# Shaping a nanobody interface on a DUF4440 domain

A tryptophan on a strand of the target, a DUF4440 domain-containing protein, is the landmark of this binding site. Near it lie a helix bearing neighbouring glutamates and a second helical stretch that presents an arginine and a phenylalanine. The binder is a nanobody of 126 residues.

Target sequence: MSEVRTTQPETIHPTNIQCGDINQSTIIEEVRAAFNQYEQALMKNDLEALDRFFWADSRVIRFGANENLYGIEAIRAFRQARPTQGLARTLRETHITAFGQNFAIATTEFLRPGQPIGRQTQVWVCLAEGWRIVSAHVSALPSAMAEV

Starting nanobody: QVQLQESGGGLVQAGGSLTLSCAVSGLTLSELNMGWFRQAPGKEREFVAAIYSRSIVTYYTDSVKGRFTISRDNAKNTVFLQMNSLKPEDTAVYYCAARGRRLGGLPKSPSEVDYWGQGTQVTVSS

In silico complex, binder last:
Amino acid sequence: MSEVRTTQPETIHPTNIQCGDINQSTIIEEVRAAFNQYEQALMKNDLEALDRFFWADSRVIRFGANENLYGIEAIRAFRQARPTQGLARTLRETHITAFGQNFAIATTEFLRPGQPIGRQTQVWVCLAEGWRIVSAHVSALPSAMAEV
Amino acid sequence: QVQLQESGGGLVQAGGSLTLSCAVSGLTLSELNMGWFRQAPGKEREFVAAIYSRSIVTYYTDSVKGRFTISRDNAKNTVFLQMNSLKPEDTAVYYCAARGRRLGGLPKSPSEVDYWGQGTQVTVSS
Repeated sequence: MSEVRTTQPETIHPTNIQCGDINQSTIIEEVRAAFNQYEQALMKNDLEALDRFFWADSRVIRFGANENLYGIEAIRAFRQARPTQGLARTLRETHITAFGQNFAIATTEFLRPGQPIGRQTQVWVCLAEGWRIVSAHVSALPSAMAEV
Repeated sequence: QVQLQESGGGLVQAGGSLTLSCAVSGLTLSELNMGWFRQAPGKEREFVAAIYSRSIVTYYTDSVKGRFTISRDNAKNTVFLQMNSLKPEDTAVYYCAARGRRLGGLPKSPSEVDYWGQGTQVTVSS
């Protein structure tokens, strides 16, 4: 019984993430840069930039504090209808964790004066067109108010 | 071998526009953080703009913000610099620059650049 050893292009298969593949510094840098420019686009209400950071697909989901948005068209409609007042916020406790080369989770608290402390989770995936948010969740902590 | 070939330079009047191109061979753009530098006569080579290989994130030197736009076309393996509202101070040799994605960082200084193009002259007349 001889095994024929042929060299084929490696197909994309899930592989176990090793300890050394968590939080590789170059991957953290890429995701942090994207995270920061998304935050700046939010602060400016730059709808075009905000849209470009999201996965343009019907499967993307964004849960907000007061709305559930299924698919990119729902997210686009929400942004176009959203008041521009009160978008400014201060972030704290921003944590980015990367697993391998193409997946990361960014979590942060955010503060707007006179509002409950907000929390946001974003799932970032490096797709063919680059890093995109494929899932986002925003909530408020009802028992704590931002002091800013 | 990774090679960078600039084109699109020339003479243009102040207020005009030019588009520079940088064709990349030997490696795909998905593996390179790309940038543009320029060197005026008698001056050191200076950073102009950069873009990450795997995102839309870009950076610009202050003097060109709002006037210049870096972009990429992965299908053509080409990076562009759109230059609008040109000024005589923009006169320089423009160089395409690349840094391996796996090293991290954008090519924002000459010491961070792994590969240089040959340069293309841009002359802005007053």

All structures and outcomes described here come from computational predictions of the interface, not from measurement. Residues are numbered sequentially along each chain, without an antibody numbering scheme. Each trial mutates the best design so far, called the reference, and is compared with it.

## The starting contacts

Most of the contact comes from CDR2, the nanobody's second binding loop. Its Arg54 rests against target Trp131 and Cys126, forms a salt bridge with target Glu30, and hydrogen bonds to target Asn102 and the backbone of target Gln101. A further hydrogen bond joins its backbone to that of Trp131. Binder Tyr52 hydrogen bonds to target Glu29, while binder Ile56 and Val57 both lie against target Phe53. From the third loop, CDR3, Arg101 hydrogen bonds to target Gln101, and the backbone of Gly105 does the same with target Glu29.

## The target's acidic helix and its neighbours

Trial 1 mutates binder tyrosine 52 to phenylalanine and arginine 101 to glutamate. Against the reference, the variant loses on predicted affinity. Binder Phe52 keeps the tyrosine's contact with target Ala33 and also meets Glu30, but it has no hydroxyl to bond with Glu29. Binder Glu101 gives up the hydrogen bond to target Gln101 and brings a negative charge close to target Glu30. Repulsion is a plausible cost, although the two mutations cannot be judged separately.

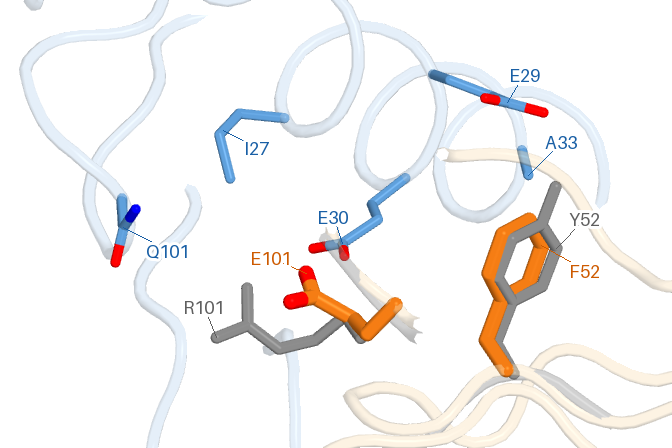
Binder tyrosine 52 to phenylalanine and arginine 101 to glutamate, with old side chains in gray, new ones in orange, and target residues including Glu29, Glu30 and Gln101 in blue. The close-ups each come from a single predicted structure, whose polar contacts are dashed; the discussion ignores those that don't recur across predictions.

Trial 2 changes binder serine 55 to glycine and arginine 101 to lysine. Predicted binding deteriorates sharply. In the reference, Ser55 touches target Trp131 and Arg101 bonds to target Gln101, but the variant cannot be placed reliably on the target. Glycine may loosen the loop, and lysine, though still positive, lacks arginine's broad hydrogen-bonding group.

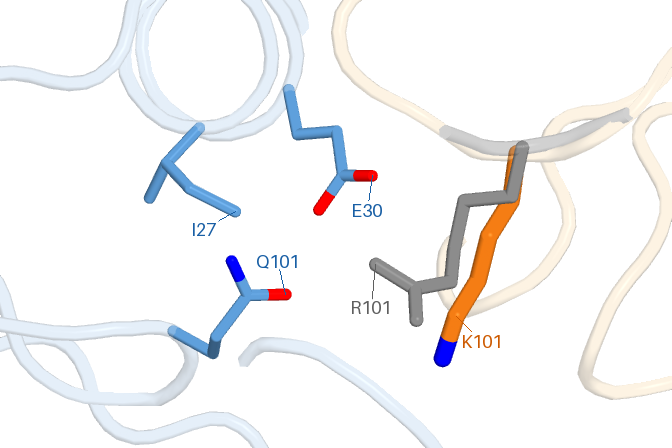
Binder arginine 101 to lysine near target Ile27, Glu30 and Gln101, with the variant laid onto the reference pose.

Trial 3 takes binder tyrosine 52 to asparagine and isoleucine 56 to methionine. The pair is predicted to make the nanobody bind far worse. No dependable arrangement of the complex emerges, so only the old contacts offer clues. Asparagine may be too short to span target Glu29 and Ala33, and flexible methionine may sit less firmly than isoleucine against target Arg52 and Phe53.

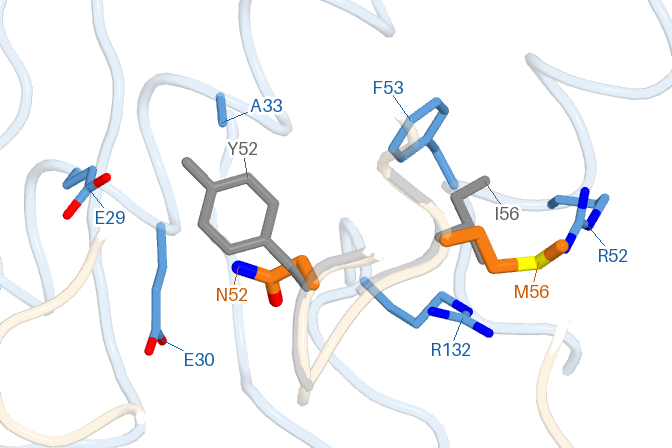
Binder tyrosine 52 to asparagine and isoleucine 56 to methionine, overlaid on the reference pose beside target Glu29, Ala33, Arg52 and Phe53.

Trial 4 combines binder tyrosine 52 to glutamine with arginine 54 to proline. Judged against the reference, these confer greatly diminished binding in the prediction, and the nanobody's position becomes uncertain. Glutamine removes the ring that covers target Ala33. Proline cannot form the salt bridge to target Glu30 or arginine's side-chain hydrogen bonds, and it may distort the backbone beside target Trp131. The starting design remains the reference.

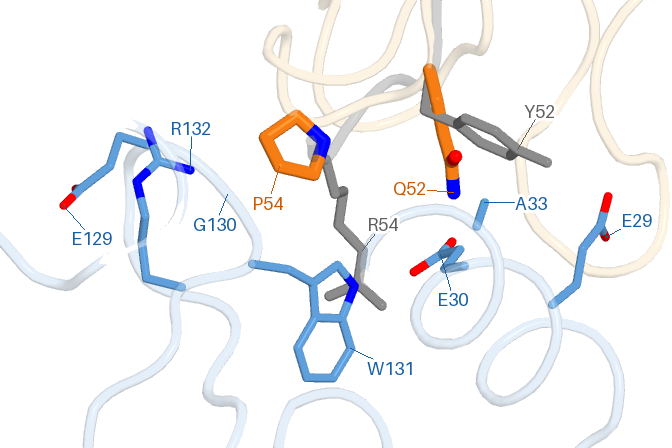
Binder arginine 54 to proline and tyrosine 52 to glutamine, superimposed on the reference pose near target Glu29, Glu30, Ala33 and Trp131.

## The patch around target Phe53

Trial 5 mutates binder serine 53 to alanine and isoleucine 56 to phenylalanine. This variant wins on predicted affinity. Binder position 53 makes no lasting contact in either form. Binder Phe56 retains the contacts with target Arg52 and Phe53 and extends to target Arg132. A flat aromatic ring can lie against both arginine and another ring, so broader packing is a likely explanation, though an indirect effect of the alanine is not excluded. Both mutations enter the reference.

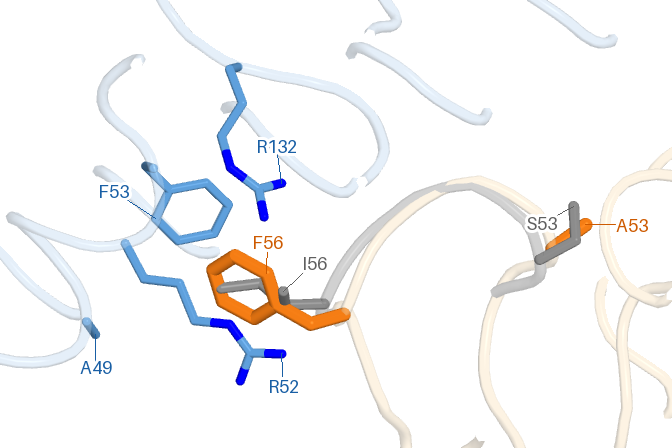
Binder isoleucine 56 to phenylalanine and serine 53 to alanine, with target Ala49, Arg52, Phe53 and Arg132.

Trial 6 changes binder tyrosine 52 to isoleucine and valine 57 to tryptophan. Computed binding falls far below that of the reference, with no trustworthy bound structure. Binder Val57 nestles among target Ala33, Ala34, Gln37 and Phe53, where tryptophan may simply be too large. Isoleucine at binder position 52 also lacks both the ring and the hydroxyl that tyrosine presents to the helix.

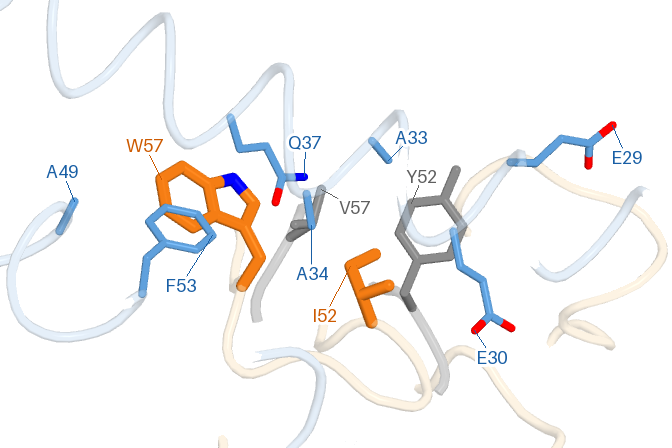
Binder valine 57 to tryptophan and tyrosine 52 to isoleucine, with target residues including Glu29, Ala33, Ala34, Gln37 and Phe53.

Trial 7 takes binder valine 57 to phenylalanine and arginine 101 to tyrosine. The nanobody is expected to bind much worse as a result, and its placement is unresolved. In the current reference, Arg101 lies against target Glu30 and forms a salt bridge with it, besides bonding to target Gln101. Tyrosine cannot supply that charge, and a ring at binder position 57 may again crowd the space that valine fills.

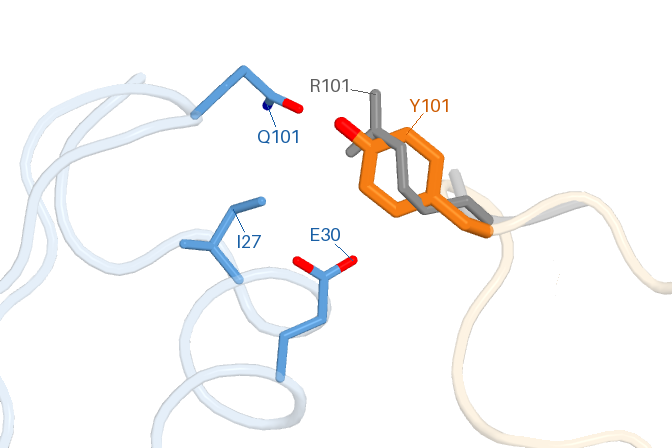
Binder arginine 101 to tyrosine, laid onto the reference pose beside target Ile27, Glu30 and Gln101.

## CDR3 and the far end of CDR2

Trial 8 makes a single mutation, binder leucine 103 to arginine. It confers essentially no change in predicted binding. Either side chain only grazes target Thr26, which suggests that this position is too peripheral for the added charge to matter much. The reference keeps leucine.

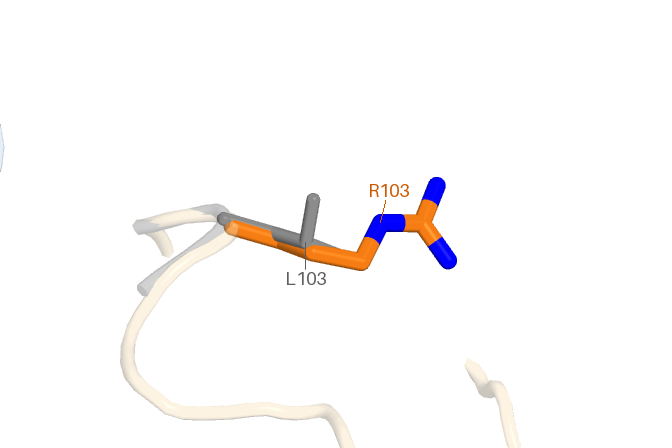
Binder leucine 103 to arginine, with no target residue close enough to be drawn.

Trial 9 mutates binder phenylalanine 56 to aspartate. Against the reference, the variant loses on modelled affinity. The ring's packing with target Arg52, Phe53 and Arg132 gives way to glancing contacts with target Gln37, Arg52 and Arg132. An acid might seem a natural partner for these arginines, yet no salt bridge appears. The inference is that they serve here as a packing surface, which the short carboxylate side chain covers poorly.

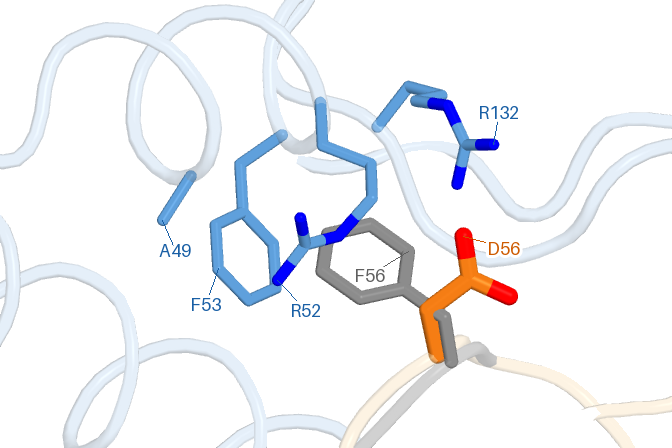
Binder phenylalanine 56 to aspartate, with target Ala49, Arg52, Phe53 and Arg132.

Trial 10 changes binder phenylalanine 56 to glutamine and threonine 58 to tyrosine. Predicted binding deteriorates greatly, and the new contacts cannot be assigned with confidence. Losing the ring beside target Phe53 probably contributes, as in trial 9. Binder Thr58 only brushes target Gln37 in the reference, and whether a bulky tyrosine there adds to the loss is unknown.

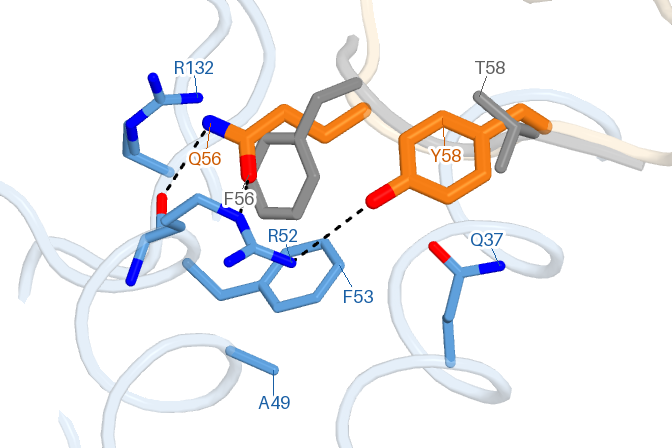
Binder phenylalanine 56 to glutamine and threonine 58 to tyrosine, with target Gln37, Ala49, Arg52, Phe53 and Arg132.

Trial 11 takes binder leucine 106 to valine and proline 107 to isoleucine. Together they are predicted to make binding far worse. Local contacts do not explain this: binder residue 106 skims target Glu29 before and after, and residue 107 has no steady partner. Elsewhere, however, binder Tyr52 loses its hydrogen bond to target Glu29. These CDR3 residues may therefore support the shape of the binding surface.

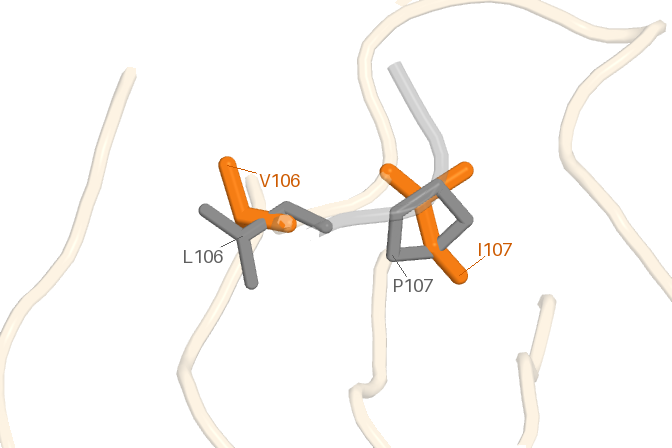
Binder leucine 106 to valine and proline 107 to isoleucine, with no target residue near enough to be shown.

## The face from target Thr26 to Ala33

Trial 12, still built on the design from trial 5, combines binder arginine 54 to histidine with arginine 101 to lysine. The pair confers much weaker predicted binding and leaves the bound geometry in doubt. Both arginines form salt bridges with target Glu30 in the reference. Histidine is shorter and mostly neutral, while lysine keeps the charge but may be unable to engage target Glu30 and Gln101 at once.

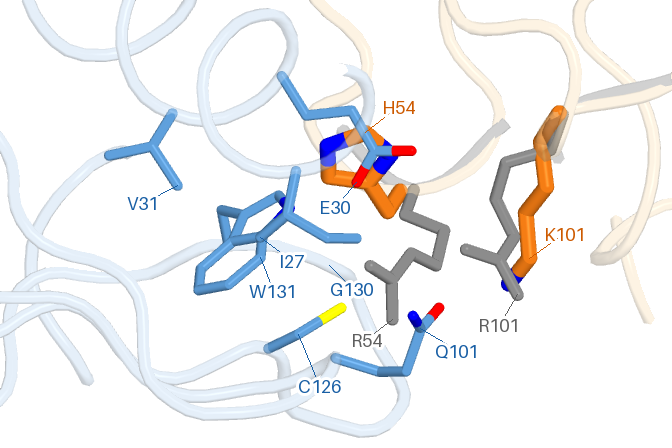
Binder arginine 54 to histidine and arginine 101 to lysine, overlaid on the reference pose near target Glu30, Gln101, Cys126 and Trp131.

Trial 13 mutates binder tyrosine 52 to arginine. The variant loses heavily on predicted affinity, and no convincing complex is found. A positive charge near target Glu29 and Glu30 looks attractive, but tyrosine also covers the small, nonpolar target Ala33. This isolated mutation suggests that complementary charge cannot replace a ring at this position.

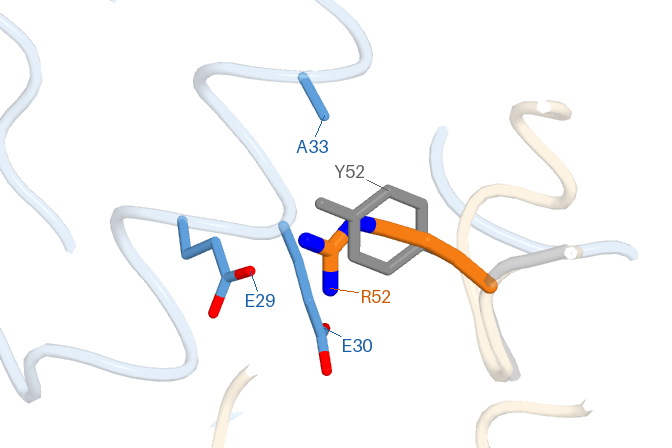
Binder tyrosine 52 to arginine, superimposed on the reference pose beside target Glu29, Glu30 and Ala33.

Trial 14 changes binder tyrosine 52 to tryptophan. Predicted binding improves over the reference. The hydrogen bond to target Glu29 disappears, but the larger ring lies across target Glu29, Glu30 and Ala33. Glutamates have nonpolar carbons beneath their charged tips, and covering more of this surface apparently outweighs the lost bond. Binder Trp52 is carried forward.

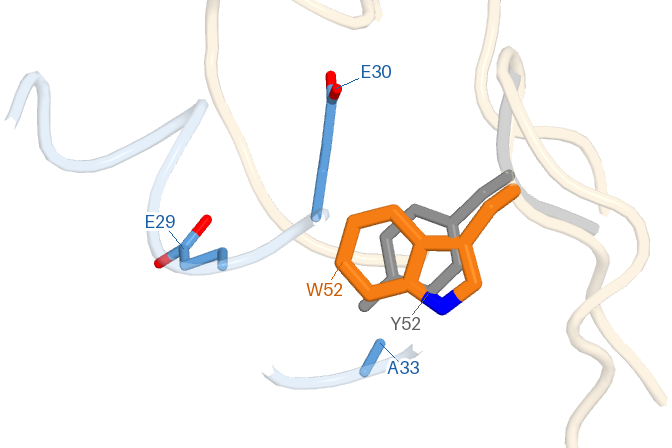
Binder tyrosine 52 to tryptophan, with target Glu29, Glu30 and Ala33.

Trial 15 takes binder arginine 54 to proline and leucine 103 to glutamine. The resulting nanobody is predicted to bind far worse and has no well-defined position on the target. Proline is the likelier cause, since binder Arg54 engages target Glu30, Gln101, Asn102, Cys126 and Trp131, whereas binder Leu103 scarcely reaches target Thr26. Neither mutation is tested alone, however.

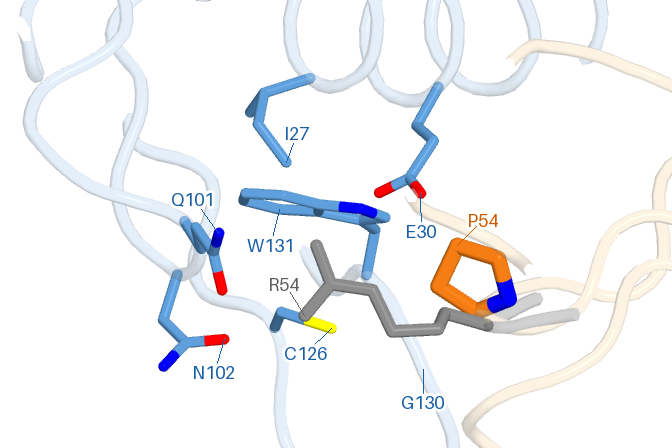
Binder arginine 54 to proline, with target residues including Glu30, Gln101, Asn102, Cys126 and Trp131.

Trial 16 combines binder glycine 100 to leucine with leucine 103 to arginine. Judged against the reference, they confer improved predicted binding. The contacts do not show why: binder residue 100 has no stable contact with the target in either form, and residue 103 still only grazes target Thr26. Because binder Arg103 alone makes little difference in trial 8, Leu100 may be helping by restricting the loop's flexibility. That earlier test uses a different reference, though, and the mutations could act together. Both are kept.

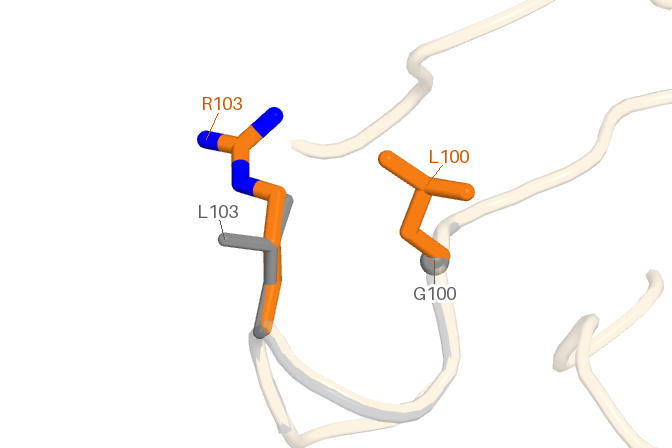
Binder leucine 103 to arginine and glycine 100 to leucine, with no target residue close enough to appear.

## The whole interface

The design from trial 16 is the best overall, with far better predicted binding than the starting nanobody. It carries tyrosine 52 to tryptophan, serine 53 to alanine, isoleucine 56 to phenylalanine, glycine 100 to leucine and leucine 103 to arginine, and its interface is modelled with confidence.

Final nanobody: QVQLQESGGGLVQAGGSLTLSCAVSGLTLSELNMGWFRQAPGKEREFVAAIWARSFVTYYTDSVKGRFTISRDNAKNTVFLQMNSLKPEDTAVYYCAARLRRRGGLPKSPSEVDYWGQGTQVTVSS

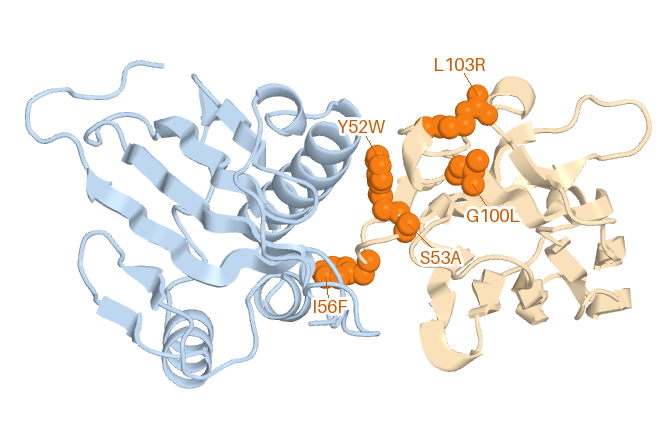
The whole final complex, with the target in pale blue, the binder in pale orange, and side chains that differ from the start as orange spheres.

The predictions favor an interface carried by binder positions 52, 54, 56 and 57, with support from 101. Position 52 does best with a broad aromatic ring, tryptophan, across the target's acidic helix. Position 56 does best with phenylalanine against target Arg52, Phe53 and Arg132. A compact valine suits binder position 57, and arginines at binder positions 54 and 101 pair with target Glu30, the former also resting on target Trp131. Every variant that replaces this valine or either arginine fares worse, though always alongside a second mutation.

In CDR3, the favored design keeps the backbone hydrogen bond from Gly105 to target Glu29, retains binder Leu106 and Pro107, and includes binder Leu100 with Arg103. Within the binder, the predictions argue most directly against arginine at 52 and aspartate at 56, where a ring is traded for an apparently complementary charge. More tentatively, they discourage proline or histidine at 54, glycine at 55, bulky rings at 57 and an acid at 101.